# A nanobody against a Ktedonobacter acetyltransferase

We begin with a nanobody that lies against its target, a GCN5-related N-acetyltransferase from Ktedonobacter, using all three CDR loops and one face of its framework.

The target's sequence is: MTQNQTVFEVHTVAVEDTYVLRQSVLRPMQSLAECAYPEDHEPETLHAGCYLDGQLVGVGTIFREKREGSEAPSGWRVRGMAVSPEARGSGCGGSVLEVLLAHAEKHSPQEETFEVWCNGRVNVEGFYQRYGFQRYGDIFDVPPIGLHVVMVRHTQL

The starting nanobody is: QVQLQESGGGLVQPGGSLRLSCAASGSISDFYAMGWYRQAPGKQREQVATILRDGFTGYADSVKGRFTISRDNAKNTVYLQMNSLKPEDTAVYYCNARDLLVPPGRPSSWGQGTQVTVSS

The two are predicted to dock like this:
Amino acid sequence: MTQNQTVFEVHTVAVEDTYVLRQSVLRPMQSLAECAYPEDHEPETLHAGCYLDGQLVGVGTIFREKREGSEAPSGWRVRGMAVSPEARGSGCGGSVLEVLLAHAEKHSPQEETFEVWCNGRVNVEGFYQRYGFQRYGDIFDVPPIGLHVVMVRHTQL
Amino acid sequence: QVQLQESGGGLVQPGGSLRLSCAASGSISDFYAMGWYRQAPGKQREQVATILRDGFTGYADSVKGRFTISRDNAKNTVYLQMNSLKPEDTAVYYCNARDLLVPPGRPSSWGQGTQVTVSS
Repeated sequence: MTQNQTVFEVHTVAVEDTYVLRQSVLRPMQSLAECAYPEDHEPETLHAGCYLDGQLVGVGTIFREKREGSEAPSGWRVRGMAVSPEARGSGCGGSVLEVLLAHAEKHSPQEETFEVWCNGRVNVEGFYQRYGFQRYGDIFDVPPIGLHVVMVRHTQL
Repeated sequence: QVQLQESGGGLVQPGGSLRLSCAASGSISDFYAMGWYRQAPGKQREQVATILRDGFTGYADSVKGRFTISRDNAKNTVYLQMNSLKPEDTAVYYCNARDLLVPPGRPSSWGQGTQVTVSS
């Protein structure tokens, strides 16, 4: 029985709802304004959030952007994946990512392959691997936020 | 909202196997993601396995190689085959379905859970 157990809900959110978690989890040394992305307001951009007991505890964003050097017909970039410490391990981050992946599939032609990619922080590479992302290329530093690696997921026809 | 009902839990010895089933009240071919989660007493619920609409399957590190998620669209059922069970696998197992191909704002569906106990 799930009655007294934490249940999370995932759905789309406004971009403004993402800023606090982007800052506190990903860029604690930066202002809230520095946590906005240029693509946040593009027509096909989607922001998703995970709520635990009514509190927003995870967020993520996906938008159209081909990875540099990619030969896929189209590409989608995941950015701003942030889960508060108390919700890590709960499946909340995975549920946000599922919403983002579903969005890419919904807005991509069924007869074309596409890829989903991110500049993933090295310490959470395993999270992305659970969803079919694989490392591409070398680790690189993104000051002041740290070490990253490109993670790529290819669709199957 | 589709209703989900888990079954197949029980008491099993270490090294044993169980197959969990999650029966849906409607078509599962439309769900983007279905999965299994588990929660042990006093612990946070954790994702165990996921199966995506395109057939991709993913597993938590603690169960890779021992558990297999699958689905049968004709029976509207998702399965979790659990082999080489360990006492650490003792938990209530929950099925989850997320219909992400309709307008945003809809909640996911959760089952009521089925108890798995691995004990000698």

Residues are numbered sequentially along each chain, without an antibody numbering scheme. All the structures and binding effects we discuss are computed predictions, and none is an experimental measurement.

At the centre of the site is a target helix running from S95 to K106. The binder rests on it with Y32 and A33 from CDR1 and with R98 and L100 from CDR3. On one side, CDR2 lays F56 against target R130, Y131 and G132, and pairs D54 with target R153. On the other, framework residues meet the target's N-terminal stretch at Q5, V7 and F8.

Each mutant is made from the best design so far, which we call the reference, and is compared with it.

## The central helix

Our first mutant is Y32W, in CDR1, and the modelled interaction gets weaker. The tyrosine lies against target L101, A102 and E105. The tryptophan keeps L101 and A102, reaches E98 and forms a hydrogen bond with E105. These look like good contacts, so they do not explain the loss. The larger ring may simply fit less comfortably against the helix.

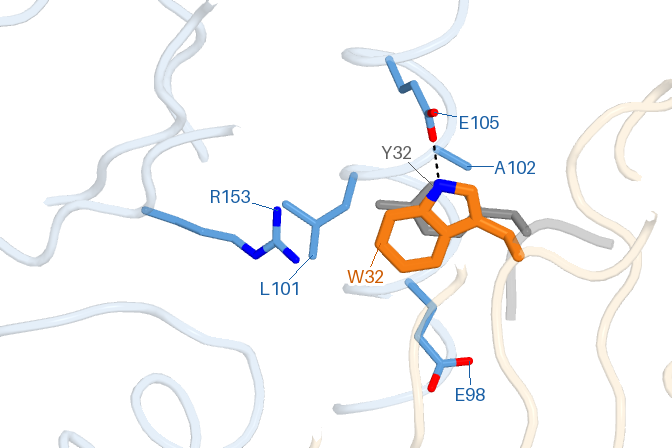
Y32W is shown with the old side chain in gray, the new one in orange, and target E98, L101, A102, E105 and R153 in blue. Throughout, dashed lines are the polar contacts of just the one model drawn; the text follows the consensus of the predictions, so the two can differ.

With L100Y+P103K, both in CDR3, the modelled interaction gets stronger. Binder L100 sits against target E98, V99 and A102. The longer tyrosine reaches further along the helix, to A102, E105 and K106, and hydrogen bonds with E105. At binder position 103, proline has no lasting contact, and lysine only brushes target H11 and T12.

Between the mutations, binder V102 gains backbone hydrogen bonding with T12 on a target strand. Removing a proline may let the loop settle there, though we cannot separate that from the tyrosine's effect. Both mutations go into the new reference.

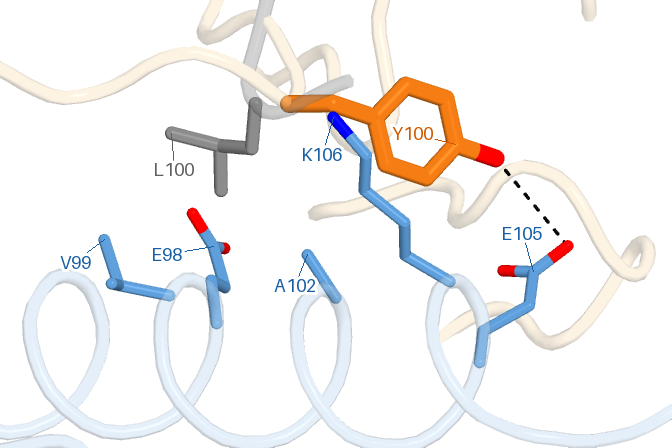
L100Y is shown with target E98, V99, A102, E105 and K106.

Y32G+T50K changes CDR1 and CDR2 together, and it makes the modelled interaction much weaker. In the reference, binder Y32 covers target E98, L101, A102 and E105, while binder T50 hydrogen bonds with E98 and touches Y131. The mutant cannot be placed reliably on the target, so we have no new contacts to read. Glycine removes a broad packing surface, and lysine puts a long charged chain where a short one fitted. Either could be responsible.

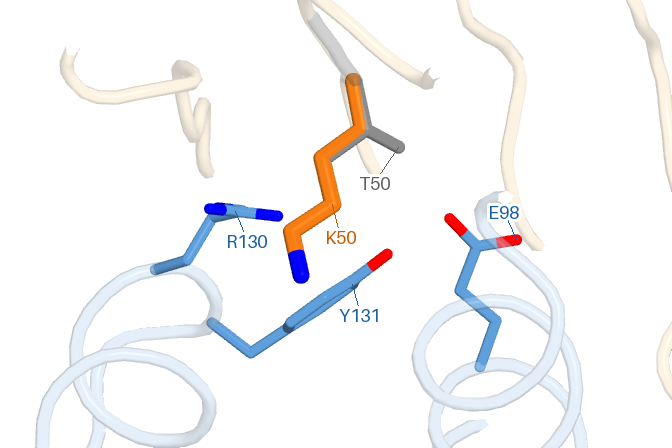
T50K, laid onto the earlier design's pose, is shown with target E98, R130 and Y131.

## CDR3 and the N-terminal strand

K103R leaves the modelled interaction about the same. Like the lysine, the arginine only grazes target H11 and T12. Both side chains are long and positive, and neither seems to have much to hold here. The reference keeps its lysine.

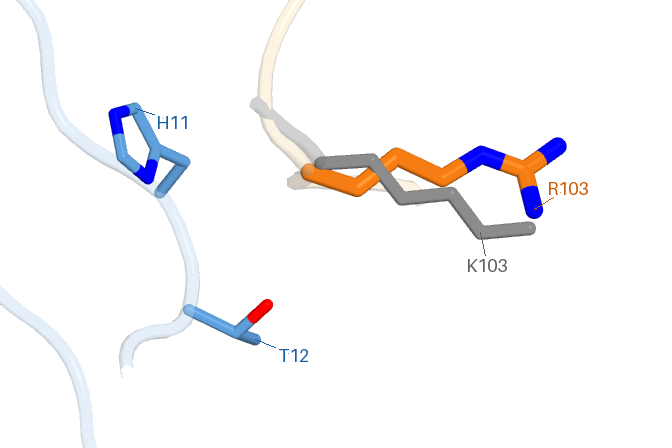
K103R is shown beside target H11 and T12.

Further along CDR3 we have S108G, and the modelled interaction is essentially unchanged. The serine hydrogen bonds with target E9 through both its backbone and its side chain, whereas glycine hardly meets that residue. Binder Q47 also loses its hydrogen bond to target E98, binder Y100 its packing on E105, and binder V102 its backbone pairing with T12. Evidently some contacts that look attractive in a structure can go at little predicted cost. We stay with serine.

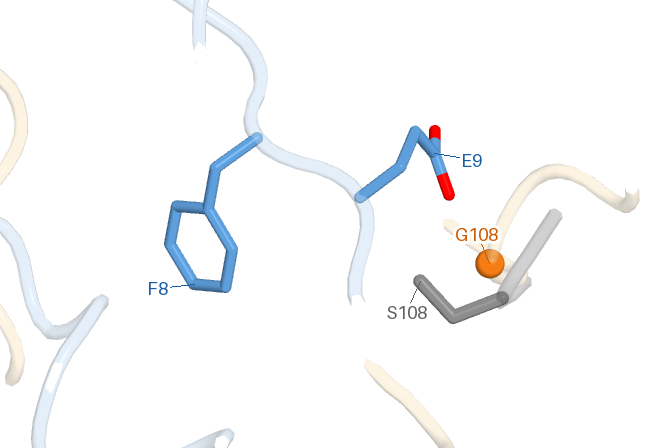
S108G is shown with target F8 and E9.

The modelled interaction gets weaker with P104V+S108N. Binder P104 rests on target H11, while the valine only skims T12. The asparagine sits loosely by target F8 and E9, without the serine's hydrogen bonds. Elsewhere, binder Q47 loses its bond to target E98, and Y100 loses both its packing and its hydrogen bond with target E105.

Since glycine is tolerated at 108, the missing serine bonds are unlikely to be the whole story. Extra bulk there, or the loss of a proline that shapes the loop, may matter more.

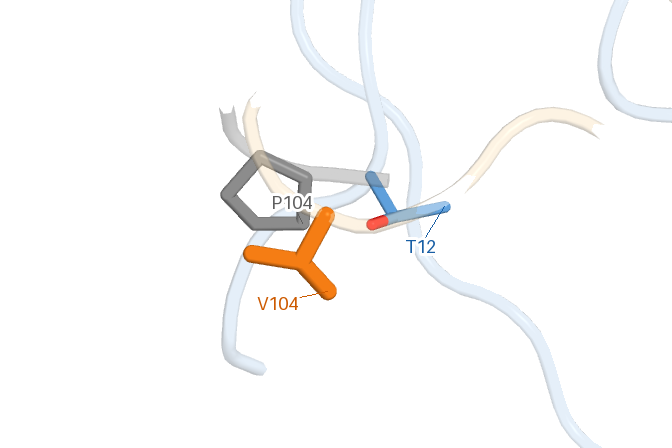
P104V is shown near target T12, with the old binder laid onto the new pose.

Now take R98F+P107G, also in CDR3: the modelled interaction becomes far weaker. Binder R98 forms a salt bridge with target E98, and it both touches and hydrogen bonds with S95. Phenylalanine lies against E98 and V99 but supplies neither polar interaction. Binder P107 rests on target E9, whereas glycine scarcely reaches V10. The same Q47 and Y100 contacts disappear as in the previous mutant.

A large nonpolar ring beside a carboxylate may be unfavorable, and exchanging proline for glycine may leave the loop too flexible. This pair cannot tell us which dominates.

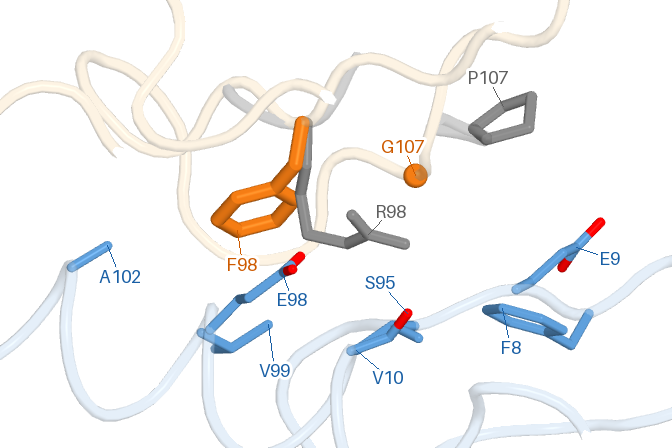
R98F+P107G is shown with target F8, E9, V10, S95, E98, V99 and A102.

## The helix and its flanks

Y32L+Y59W, in CDR1 and CDR2, weakens the modelled interaction sharply. In the reference, binder Y32 spreads over the central helix, and binder Y59 makes only glancing contact with target R130. No dependable arrangement emerges for the mutant. Leucine may be a poor substitute for a flat ring at 32, but the bulky tryptophan at 59 could also be the cause.

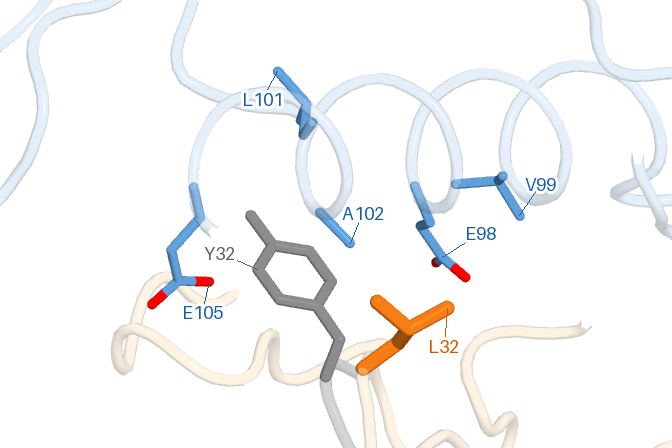
Y32L is shown with target E98, V99, L101, A102 and E105.

With S108H on its own, the modelled interaction gets weaker. The histidine gives up the serine's hydrogen bonds to target E9 and leans on F8. Binder R98 loses its hold on target S95, and binder Y100 loses its hydrogen bond to E105. Compare this with the harmless glycine substitution: the likely trouble is that a larger side chain at 108 shifts the way CDR3 meets the helix.

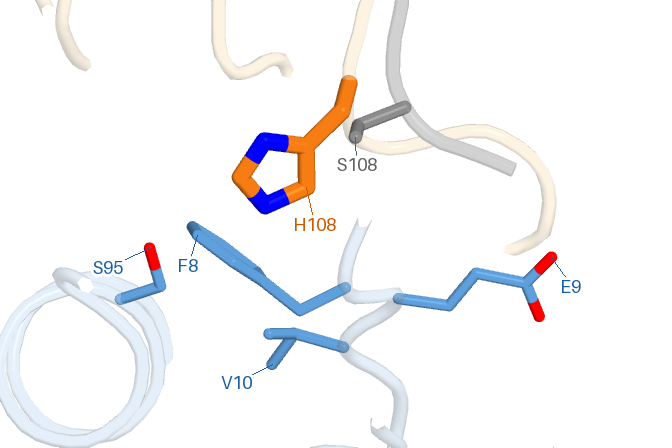
S108H is shown among target F8, E9, V10 and S95.

Y32F+R106K, in CDR1 and CDR3, makes the modelled interaction stronger. Phenylalanine keeps the tyrosine's packing on target L101, A102 and E105, though not on E98. At binder position 106, neither arginine nor lysine holds a persistent contact. Binder Y100 actually loses its packing and hydrogen bond with target E105, so the contacts do not account for the gain.

We can infer that position 32 manages without its hydroxyl, but we cannot credit either mutation alone. Both join the reference.

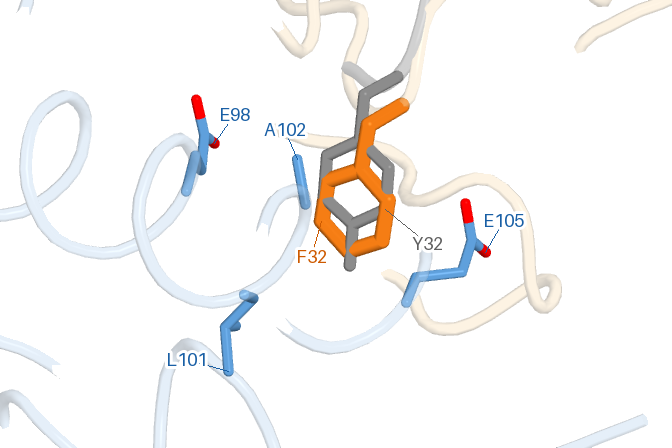
Y32F is shown against target E98, L101, A102 and E105.

Over in CDR2, D54E makes the modelled interaction much weaker. The aspartate forms a salt bridge with target R153, and it lies against Q156 and hydrogen bonds with its backbone. With glutamate, the binder has no reliable placement. This single mutation preserves the charge and adds just one methylene, which suggests that the site depends on the exact reach of the carboxylate.

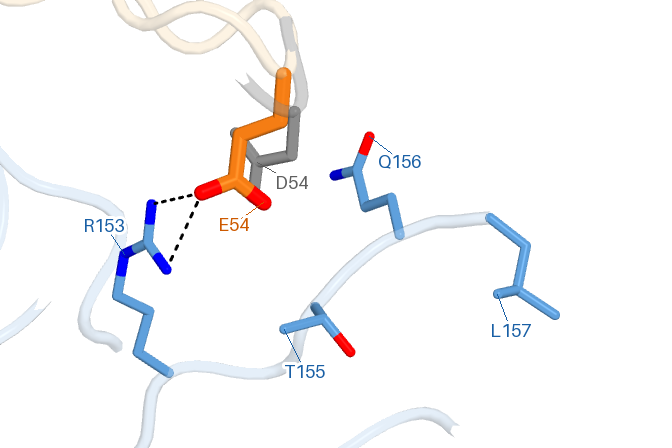
D54E is shown with target R153, T155, Q156 and L157.

For A33Y+S108H, the modelled interaction is far weaker. In the current reference, binder A33 sits directly against target E98, and S108 only lightly touches E9. The mutant's position is too uncertain for us to assign contacts. S108H is already unfavorable in an earlier background, and a tyrosine in the space of an alanine's methyl group plausibly adds crowding at the helix.

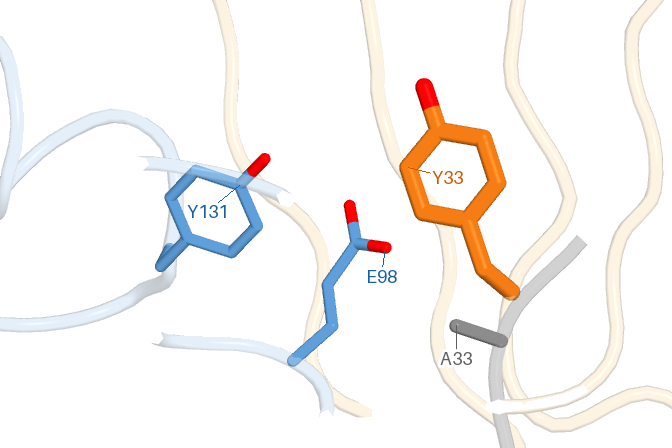
A33Y is shown with target E98 and Y131.

## Around target E98 and Y131

When CDR3 takes R98N, the modelled interaction gets stronger. The arginine packs against target S95 and V99 and forms a salt bridge with E98, while asparagine only brushes these residues. Around it, new packing appears: binder F32 on target E98, L52 on Y131, and Y100 on V99. Meanwhile, binder Q47 and T50 lose their hydrogen bonds to target E98, and Y100 leaves target K106.

A short polar residue may let the neighboring surfaces close up enough to outweigh the lost bonds. This also suggests that a missing salt bridge is not sufficient to explain R98F+P107G. N98 enters the reference.

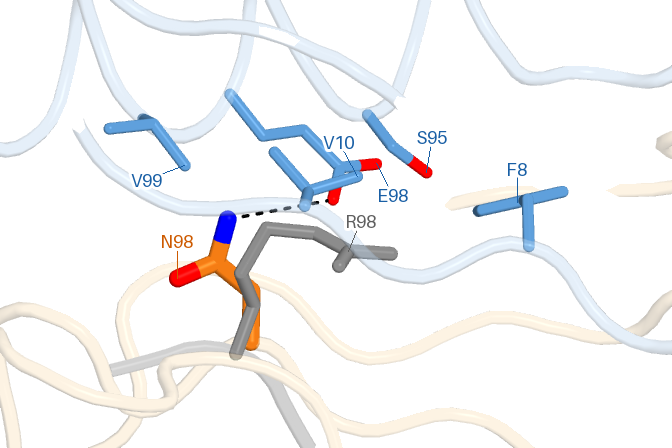
R98N is shown with target F8, V10, S95, E98 and V99.

L52Y, in CDR2, greatly weakens the modelled interaction. The leucine now lies against target Y131, and with tyrosine in its place no trustworthy pose is found. A reasonable inference is that the longer, more rigid side chain does not fit the space beside that target ring.

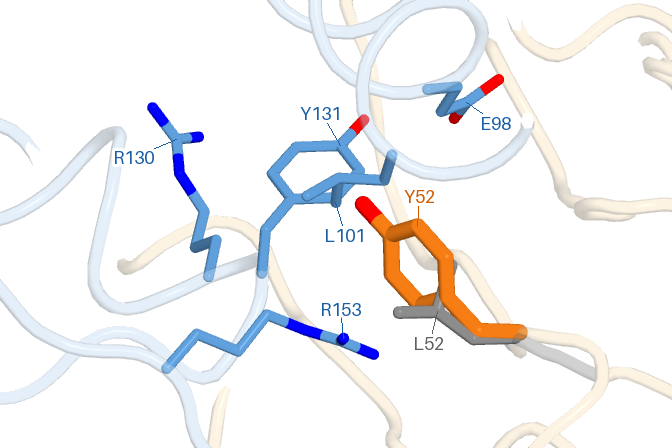
L52Y, laid onto the earlier design's pose, is shown with target E98, L101, R130, Y131 and R153.

With L52T+F56L, in the same loop, the modelled interaction gets much weaker. In the reference, both binder residues touch target Y131, and F56 also covers R130 and G132. The mutant has no well-defined placement. Both replacements are smaller and threonine is more polar, so they probably thin out this hydrophobic patch, although their separate effects are unknown.

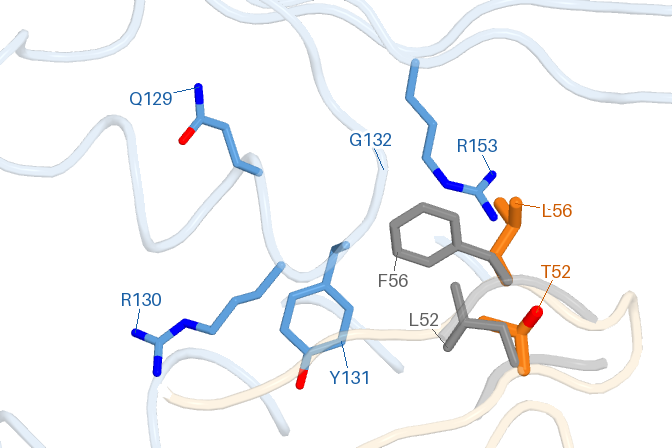
L52T+F56L, laid onto the earlier design's pose, is shown with target Q129, R130, Y131, G132 and R153.

## The whole interface

The best design overall is the reference reached with R98N. It carries Y32F+R98N+L100Y+P103K+R106K, its modelled interaction is much stronger than that of the starting nanobody, and its interface is predicted with confidence.

Its sequence is: QVQLQESGGGLVQPGGSLRLSCAASGSISDFFAMGWYRQAPGKQREQVATILRDGFTGYADSVKGRFTISRDNAKNTVYLQMNSLKPEDTAVYYCNANDYLVKPGKPSSWGQGTQVTVSS

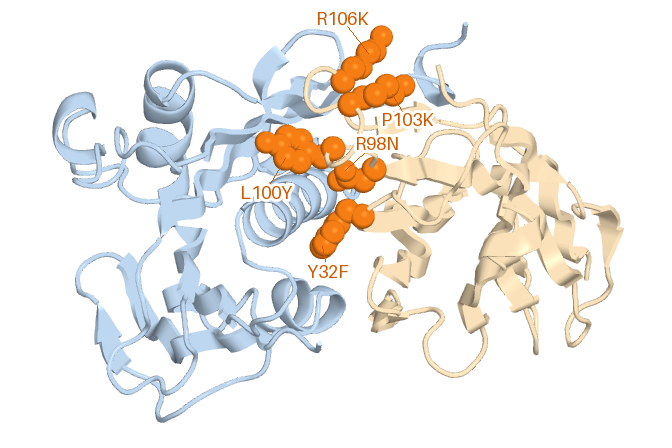
The final complex is shown with the target in pale blue, the binder in pale orange, and the side chains that differ from the start as orange spheres.

So what does this target want from a binder? Along the central helix, the predictions favor aromatic rings with small neighbors. Binder F32 covers target E98, L101, A102 and E105. Binder Y100 ends up against target L46, V99, A102 and H103, with a hydrogen bond to H103. Beside them, the favored design has alanine at 33 and a short polar asparagine at 98.

In CDR2, the predictions favor leucine at 52 and phenylalanine at 56 around target Y131, with aspartate at 54 facing R153. Binder R53 adds a salt bridge to target E105. On the opposite flank, binder P107 rests on target V10, H11 and V99, and framework Y37, R45, Y94 and W110 hold the N-terminal stretch, although no mutant tests those framework residues.

The clearest things to avoid come from single mutations: tryptophan at 32, tyrosine at 52, glutamate at 54 and histidine at 108. Paired mutations warn, less directly, against removing the ring at 32, enlarging 33, or shrinking 52 and 56 together. Overall, the predictions favor close packing on the helix and on target Y131, a short acid at binder position 54, and a small side chain at 108.